# An antibody Fv on a lysine-rich face of a DUF5626 domain-containing protein

Lysine gives this site its character. Two neighboring lysines sit on one strand of the target, a DUF5626 domain-containing protein from Levilactobacillus brevis, and a third lies on another strand nearby. Around them are small, oily and polar residues.

Target sequence: MAHSSALSWSASYTIVTSGNKIKNVSNIKVSTRLGAITKKYMVKDSASKVTLHLTRSIGAVKYQAALSAHMQKGKLYVTFT

Starting antibody Fv, heavy and light variable domains: VH: QVQLVQSGAEVKKPGASVKVSCKASGYTSDDLAFHWVRQAPGQGLEWMGEIQYIDGYTNYNEKFNTRVTMTRDTSTSTVYMELSSLRSEDTAVYYCVLEEFLGLGGIKNYWGQGTTVTVSS VL: DIQLTQSPSFLSASVGDRVTITCSASTSVKYLEWYQQKPGKAPKLLIYTTSHLQSGVPSRFSGSGSGTEFTLTISSLQPEDFATYYCHQDTSIPDTFGQGTKLEIK

The two are predicted to dock like this:
């Protein structure tokens, strides 16, 4: 699953599921046109939810974001915050 | 196992510079962030700045203005922090901190043992 | 700079006690970290992203909060928990730490 800002950056990763369970996460890719990605890490929030946390720095300004994948009732829900 | 080995203690006079090294081993990816954090005697923790290992991108605490410079040497797996125009207030233990990100493990956070820098007038 | 103010700065408690340490930020912080430091040692990360336990940290430690108010809780204090605790933010540059909470045996 993926997210990108039309302005400057993108993040994606691949999940492998079985029913509502997330079995594996791979192919984590984060890029930015401006500044640098200064922090990124994946958290398993539950058996059915994972979140990629990332920080982008442009000059002295940080932008922190989270990209979550949540399996519920056989459906994938993607949240960007 | 990740290990961070810092250079030895330094005694300096005001106005001099110090360059502290931090050699990393045991990490599995060059996609690393290093931070430098100092602690004056009996005091709390103070963040000095960060450097991205793979491309050398830096952010500095403006408190140090242009006195701090961070560099890395990928051929020796070593990062450096140089602090110039030393003052007695710069007397502290200087820590290098490594953050490594891979997979579902959350943050991998490792601290060196610290380097004591003493600035005596 | 985002100022982090810990409360209390000093705490005396007994083994078995429930302990809560508060970290208050001068402006909104997205995520908060908690570190433990014992005398003569480097700090050790306990909690990241406000509420996630670092690997190897006992489940008696927990973190919570959002916005400007965050807490670290130790549900049943053990002898090895007597240390200084620092909160940390990296929402904006520079990273900042709280002034510390020294937890001592009563």
């Amino acid at each position: 699953m993926a997210h990108s800002s039309a302005l400057s950056w993108s993040a994606s990763y691949t999940i492998v599921t079985s029913g509502n369970k997330i079995k594996n996460v791979s192919n984590i890719k984060v890029s930015t046109r401006l500044g640098a990605i200064t922090k990124k890490y994946m958290v398993k929030d539950s058996a059915s939810k994972v979140t990629l946390h990332l920080t982008r720095s442009i000059g002295a300004v940080k932008y922190q974001a989270a990209l979550s994948a949540h399996m519920q009732k056989g459906k994938l829900y993607v949240t960007f915050t | 196992q990740v290990q961070l080995v810092q250079s030895g203690a330094e005694v300096k006079k005001p106005g001099a510079s110090v360059k502290v090294s931090c050699k990393a081993s045991g990490y599995t990816s060059d996609d690393l962030a290093f931070h430098w954090v100092r602690q004056a005697p009996g005091q709390g923790l103070e963040w000095m700045g960060e450097i991205q290992y793979i491309d050398g991108y830096t952010n500095y605490n403006e408190k140090f203005n242009t006195r701090v410079t961070m560099t890395r040497d990928t051929s020796t797996s070593t990062v450096y922090m140089e602090l110039s125009s030393l003052r007695s207030e710069d007397t502290a233990v200087y820590y290098c901190v490594l953050e490594e990100f891979l997979g579902l493990g959350g943050i991998k956070n490792y601290w060196g043992q610290g380097t004591t820098v003493t600035v005596s007038s | 700079d985002i100022q982090l103010t810990q409360s209390p700065s000093f705490l005396s408690a007994s083994v078995g006690d429930r302990v809560t340490i508060t970290c208050s930020a001068s402006t909104s912080v997205k995520y908060l970290e908690w570190y433990q430091q014992k005398p003569g040692k480097a700090p050790k990360l306990l909690i990241y992203t406000t509420s996630h336990l670092q690997s190897g940290v006992p489940s008696r430690f927990s973190g919570s909060g959002s916005g400007t108010e965050f807490t670290l809780t130790i549900s049943s204090l053990q002898p090895e928990d007597f240390a200084t605790y620092y909160c940390h933010q990296d929402t904006s540059i520079p990273d900042t730490f709280g002034q510390g909470t020294k937890l001592e045996i009563k």

Residues are numbered sequentially along each chain. The structures are models, and the effect of every change was inferred computationally, not measured; whether any of these antibodies binds is unknown.

In the starting model, heavy D31 formed a salt bridge with target K40, heavy E99 and light D90 paired with K39, and light D95 paired with K62. Between these charges, heavy L104 and I107 covered oily parts of the strands, while heavy Y57 and light K30 reached toward the edges.

## 1. Heavy Y57L

Heavy Y57L, in CDR-H2, was predicted to bind worse than the starting design, which remained the current lead. Y57 had rested against target G35 and A36, with its side chain hydrogen-bonded to the backbone of G59. The mutant's interface could not be placed confidently. Leucine is oily but has neither the aromatic ring nor the hydroxyl, which probably explains the loss.

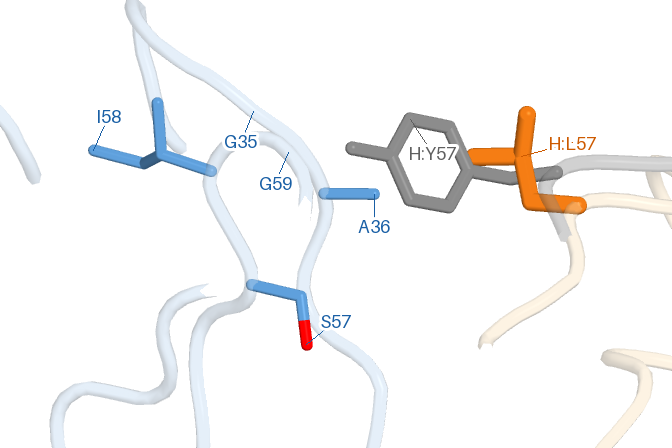
Heavy Y57L, with the old side chain in gray, the new one in orange and target residues G35, A36, S57, I58 and G59 in blue. Throughout, dashed lines are the polar contacts of just the one model drawn; only those that persist from model to model count as bonds in the text.

## 2. Heavy G103P + light K30S

Heavy G103P in CDR-H3 and light K30S in CDR-L1 strongly underperformed the current lead in silico, so neither was kept. Light K30 had used its side chain to hydrogen-bond the backbone of target Q64 and T81; heavy G103 made only slight contact with I28 and M42. No reliable pose emerged for the mutant. Serine is shorter and uncharged, a likely handicap, but the pair cannot be untangled.

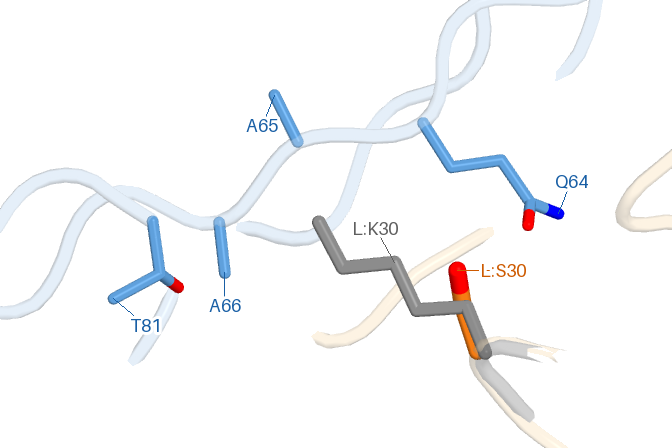
Light K30S laid onto the earlier design's pose, near target residues Q64, A65, A66 and T81.

## 3. Heavy I107Y + light S92P

For heavy I107Y in CDR-H3 with light S92P in CDR-L3, the predicted effect was strongly negative, and the current lead stood. I107 had covered target K39 and Y41, whereas S92 only grazed K62. The model gave no dependable position for the new side chains. Tyrosine's extra bulk may have been hard to fit at 107, though S92P could equally be responsible.

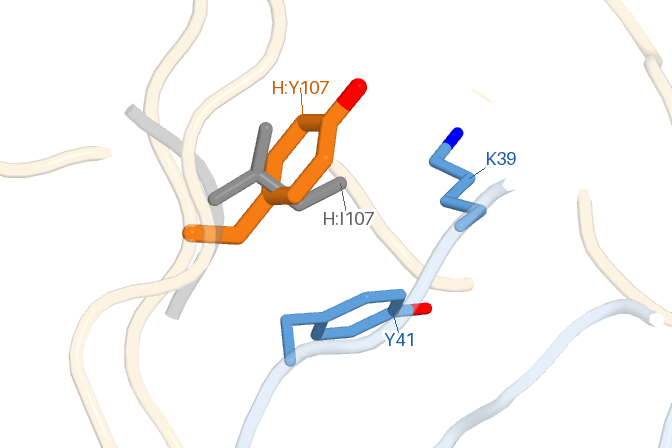
Heavy I107Y laid onto the earlier design's pose, beside target residues K39 and Y41.

## 4. Heavy G106L + light I93T

Heavy G106L and light I93T, in the two CDR3 loops, were together computed to be highly unfavorable, and the current lead was unchanged. G106 had paired backbone to backbone with target M42, while I93 lay against A60 and K62. Neither replacement was placed with confidence. A bulky leucine where glycine had sat so close to the strand may have been the problem, but I93T was not tested separately.

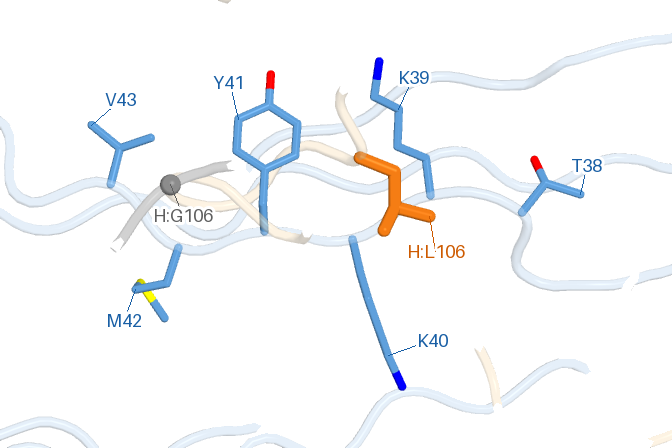
Heavy G106L laid onto the earlier design's pose, with target residues T38, K39, K40, Y41, M42 and V43.

## 5. Heavy L104M + light K30R

Heavy L104M in CDR-H3 and light K30R in CDR-L1 were jointly predicted to boost binding, and this mutant became the current lead. M104 kept its contact with target V25 and K44 and exchanged M42 for V50. R30 retained the hydrogen bonds to the backbone of Q64 and T81, added one to T81's side chain and touched A65. Arginine keeps lysine's positive charge and offers more hydrogen-bonding capacity, which may have helped; the share owed to each change is unknown.

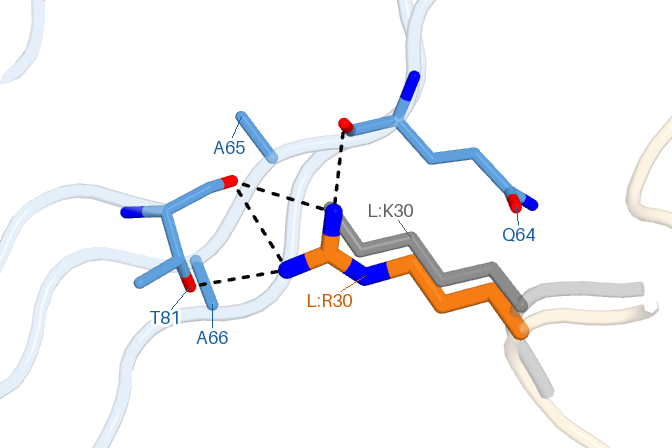
Light K30R, with target residues Q64, A65, A66 and T81.

## 6. Heavy D55L + light D90R

Heavy D55L in CDR-H2 plus light D90R in CDR-L3 came out worse than the current lead by prediction, and both were dropped. D55 had no steady contact, and L55 gained only faint ones with target A36, I37 and T38. D90 had held K39 in a salt bridge; R90 instead brought a second positive charge near that lysine, a plausible cause of the decline. R90 did hydrogen-bond Y41, and heavy E50 picked up a salt bridge with K39, but heavy F101 lost its contact with K40.

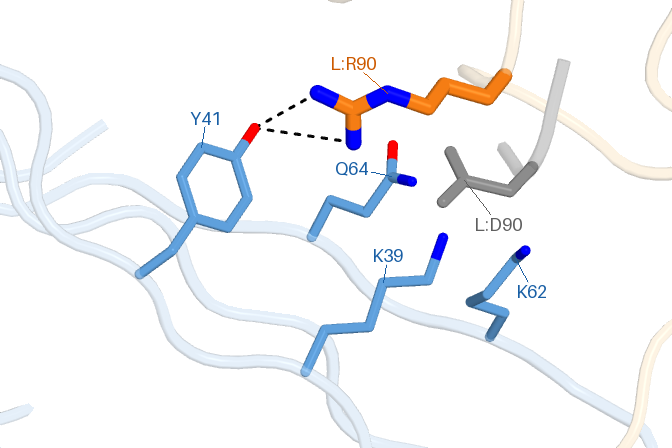
Light D90R, with target residues K39, Y41, K62 and Q64.

## 7. Heavy Y57T

Heavy Y57T was predicted to diminish binding severely, leaving the current lead in place. In that lead, Y57 touched target A36, T38 and S57 and hydrogen-bonded the backbone of S57 and G59. The threonine could not be positioned with confidence. It has a hydroxyl but is much smaller and lacks a ring; since leucine had also done worse here, the aromatic ring seems to matter.

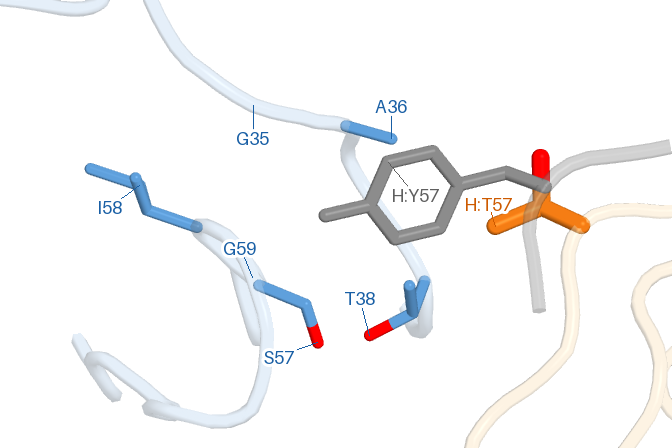
Heavy Y57T, with target residues G35, A36, T38, S57, I58 and G59.

## 8. Heavy I107S

Heavy I107S, tested alone, fared far worse in silico than the current lead and was not carried forward. I107 had still been covering target K39 and Y41, and no trustworthy pose replaced that contact. Serine is small and polar, so it probably could not supply the oily surface isoleucine had offered.

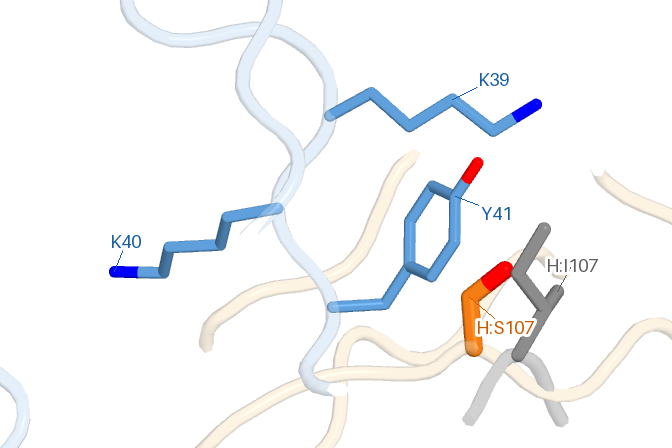
Heavy I107S laid onto the earlier design's pose, near target residues K39, K40 and Y41.

## 9. Heavy Q52V + light D95N

Heavy Q52V in CDR-H2 and light D95N in CDR-L3 outperformed the current lead in silico and together replaced it. V52 gave up glutamine's hydrogen bond to the backbone of target T38 but still rested on that residue. N95 held K62 through a hydrogen bond instead of a salt bridge. Elsewhere, light E33 gained a salt bridge with K39 and light T91 a hydrogen bond to Q64. These gains may have offset the losses, though the contacts do not show which change mattered more.

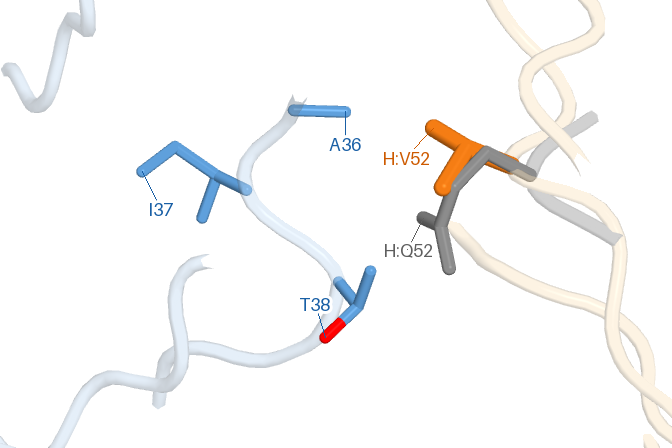
Heavy Q52V, with target residues A36, I37 and T38.

## 10. Heavy E99P + light Y31W

Heavy E99P in CDR-H3 with light Y31W in CDR-L1 was predicted to bind much worse, so the current lead held. E99 had formed a salt bridge with target K39; Y31 had hydrogen-bonded H53 and lain against H53 and Q64. Confidence in the mutant's contacts was lost. Proline carries no charge to pair with K39, a likely cost, but the tryptophan may also have contributed.

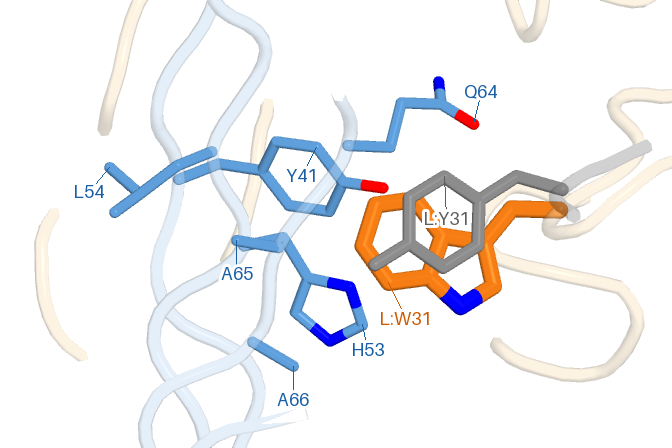
Light Y31W, with target residues Y41, H53, L54, Q64, A65 and A66.

## 11. Heavy I107L

Heavy I107L was computed to be neutral, roughly level with the current lead, and was not adopted. Leucine covered the same two target residues, K39 and Y41, as isoleucine had. The two side chains are similar in size and equally oily, which fits the unchanged result.

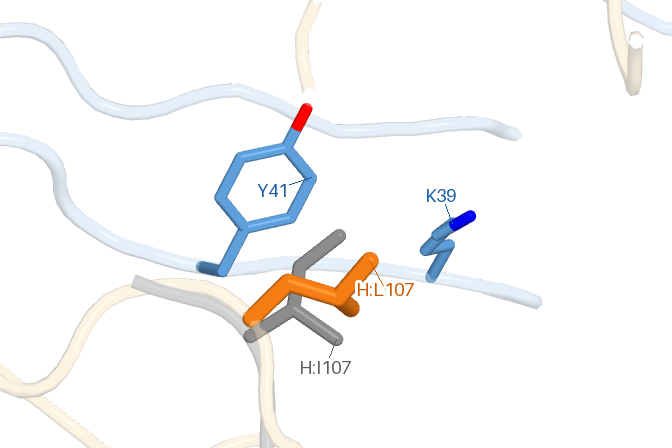
Heavy I107L, with target residues K39 and Y41.

## 12. Light I93G

Light I93G, a single change in CDR-L3, had a negative predicted effect, and the current lead was retained. I93 had rested on target A60 and K62; G93 offered only a backbone hydrogen bond to K62. Heavy E50 also lost its salt bridge with K62, and heavy N59 its hydrogen bond to S57. With no side chain, glycine could not cover A60, the simplest explanation.

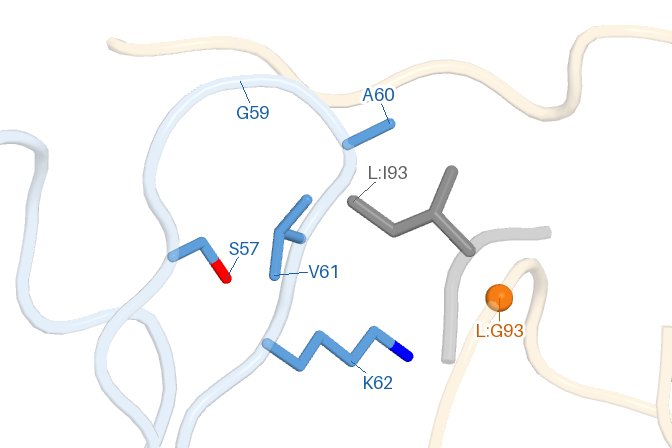
Light I93G, with target residues S57, G59, A60, V61 and K62.

## 13. Light Y31G + light N95L

Light Y31G and light N95L were computed to be strongly unfavorable together, and the current lead carried on. Y31 had contacted target H53 and Q64, with a hydrogen bond to H53, and N95 had hydrogen-bonded K62. The model settled on no credible arrangement. Neither new side chain can form a hydrogen bond, which probably hurt, but the two losses cannot be weighed separately.

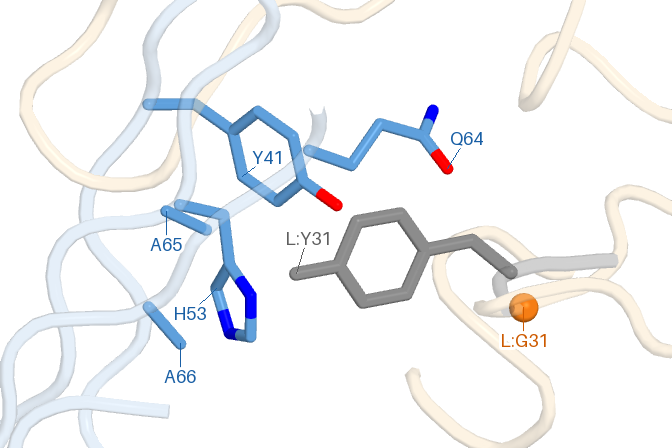
Light Y31G laid onto the earlier design's pose, near target residues Y41, H53, Q64, A65 and A66.

## 14. Heavy G103R + light N95R

Heavy G103R and light N95R performed far below the current lead in the predictions, and neither was kept. N95 had been hydrogen-bonded to target K62, while G103 just brushed M42. The new arginines had no confident placement. A positive charge at light 95 would probably repel K62, though the large side chain at heavy 103 may also have interfered.

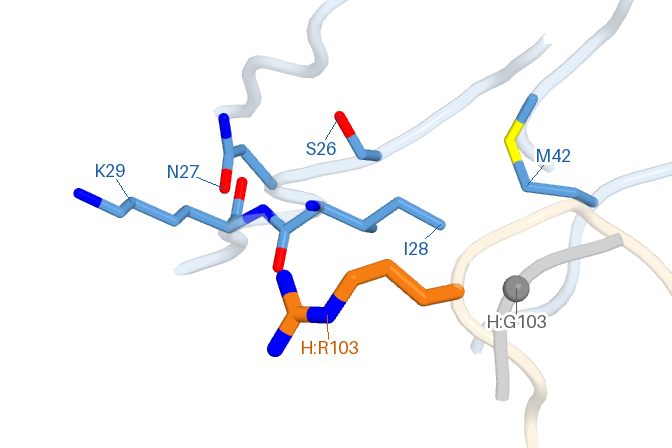
Heavy G103R laid onto the earlier design's pose, with target residues S26, N27, I28, K29 and M42.

## 15. Light T91S

Light T91S, in CDR-L3, was predicted to bind better than the current lead and took its place. Threonine and serine both hydrogen-bonded target Q64, so the listed contacts do not explain the gain. Serine is slightly smaller, which may have eased the fit.

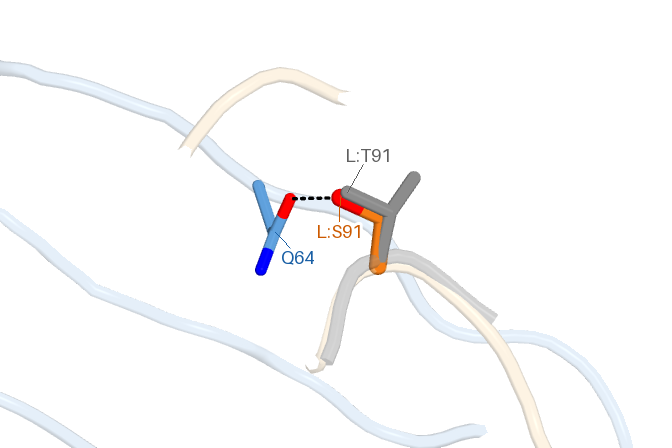
Light T91S, with target residue Q64.

## The final design

The last mutant was the best overall, predicted to be far better than the starting design. It carried heavy Q52V and L104M with light K30R, T91S and D95N. Confidence in its modeled interface was moderate.

Final heavy and light variable domains: VH: QVQLVQSGAEVKKPGASVKVSCKASGYTSDDLAFHWVRQAPGQGLEWMGEIVYIDGYTNYNEKFNTRVTMTRDTSTSTVYMELSSLRSEDTAVYYCVLEEFLGMGGIKNYWGQGTTVTVSS VL: DIQLTQSPSFLSASVGDRVTITCSASTSVRYLEWYQQKPGKAPKLLIYTTSHLQSGVPSRFSGSGSGTEFTLTISSLQPEDFATYYCHQDSSIPNTFGQGTKLEIK

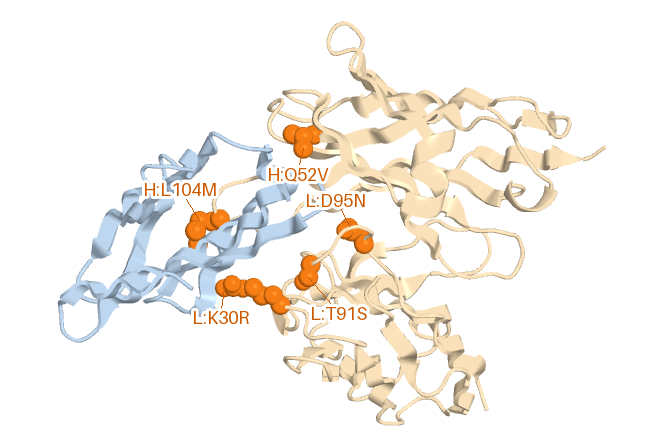
The whole final complex, with the target in pale blue, the binder in pale orange and the side chains that differ from the start as orange spheres.

## What this target wants from a binder

The predictions favor acidic side chains facing the target's lysines: heavy D31 toward K40, heavy E99 with light E33 and D90 toward K39, and heavy E50 toward K62. Replacing E99 or D90 accompanied losses, though always alongside another change. At light 95, asparagine was tolerated within a favorable pair, whereas leucine and arginine appeared only in poor ones.

The clearest lessons come from changes made alone. Heavy 57 favored tyrosine over leucine and threonine. Heavy 107 needed a mid-sized oily residue: isoleucine and leucine were equivalent, and serine failed. Light 93 favored isoleucine over glycine, and light 91 favored serine over threonine.

Other advice is less certain because changes were paired. A long, positive side chain at light 30, methionine at heavy 104 and valine at heavy 52 all belonged to favorable pairs. Tyrosine at light 31 and glycine at heavy 103 and 106 are best left alone, since every mutant that altered them was predicted to be far worse. Above all, avoid placing positive charge beside K39 or K62, or stripping the oily cover from K39, Y41 and A60.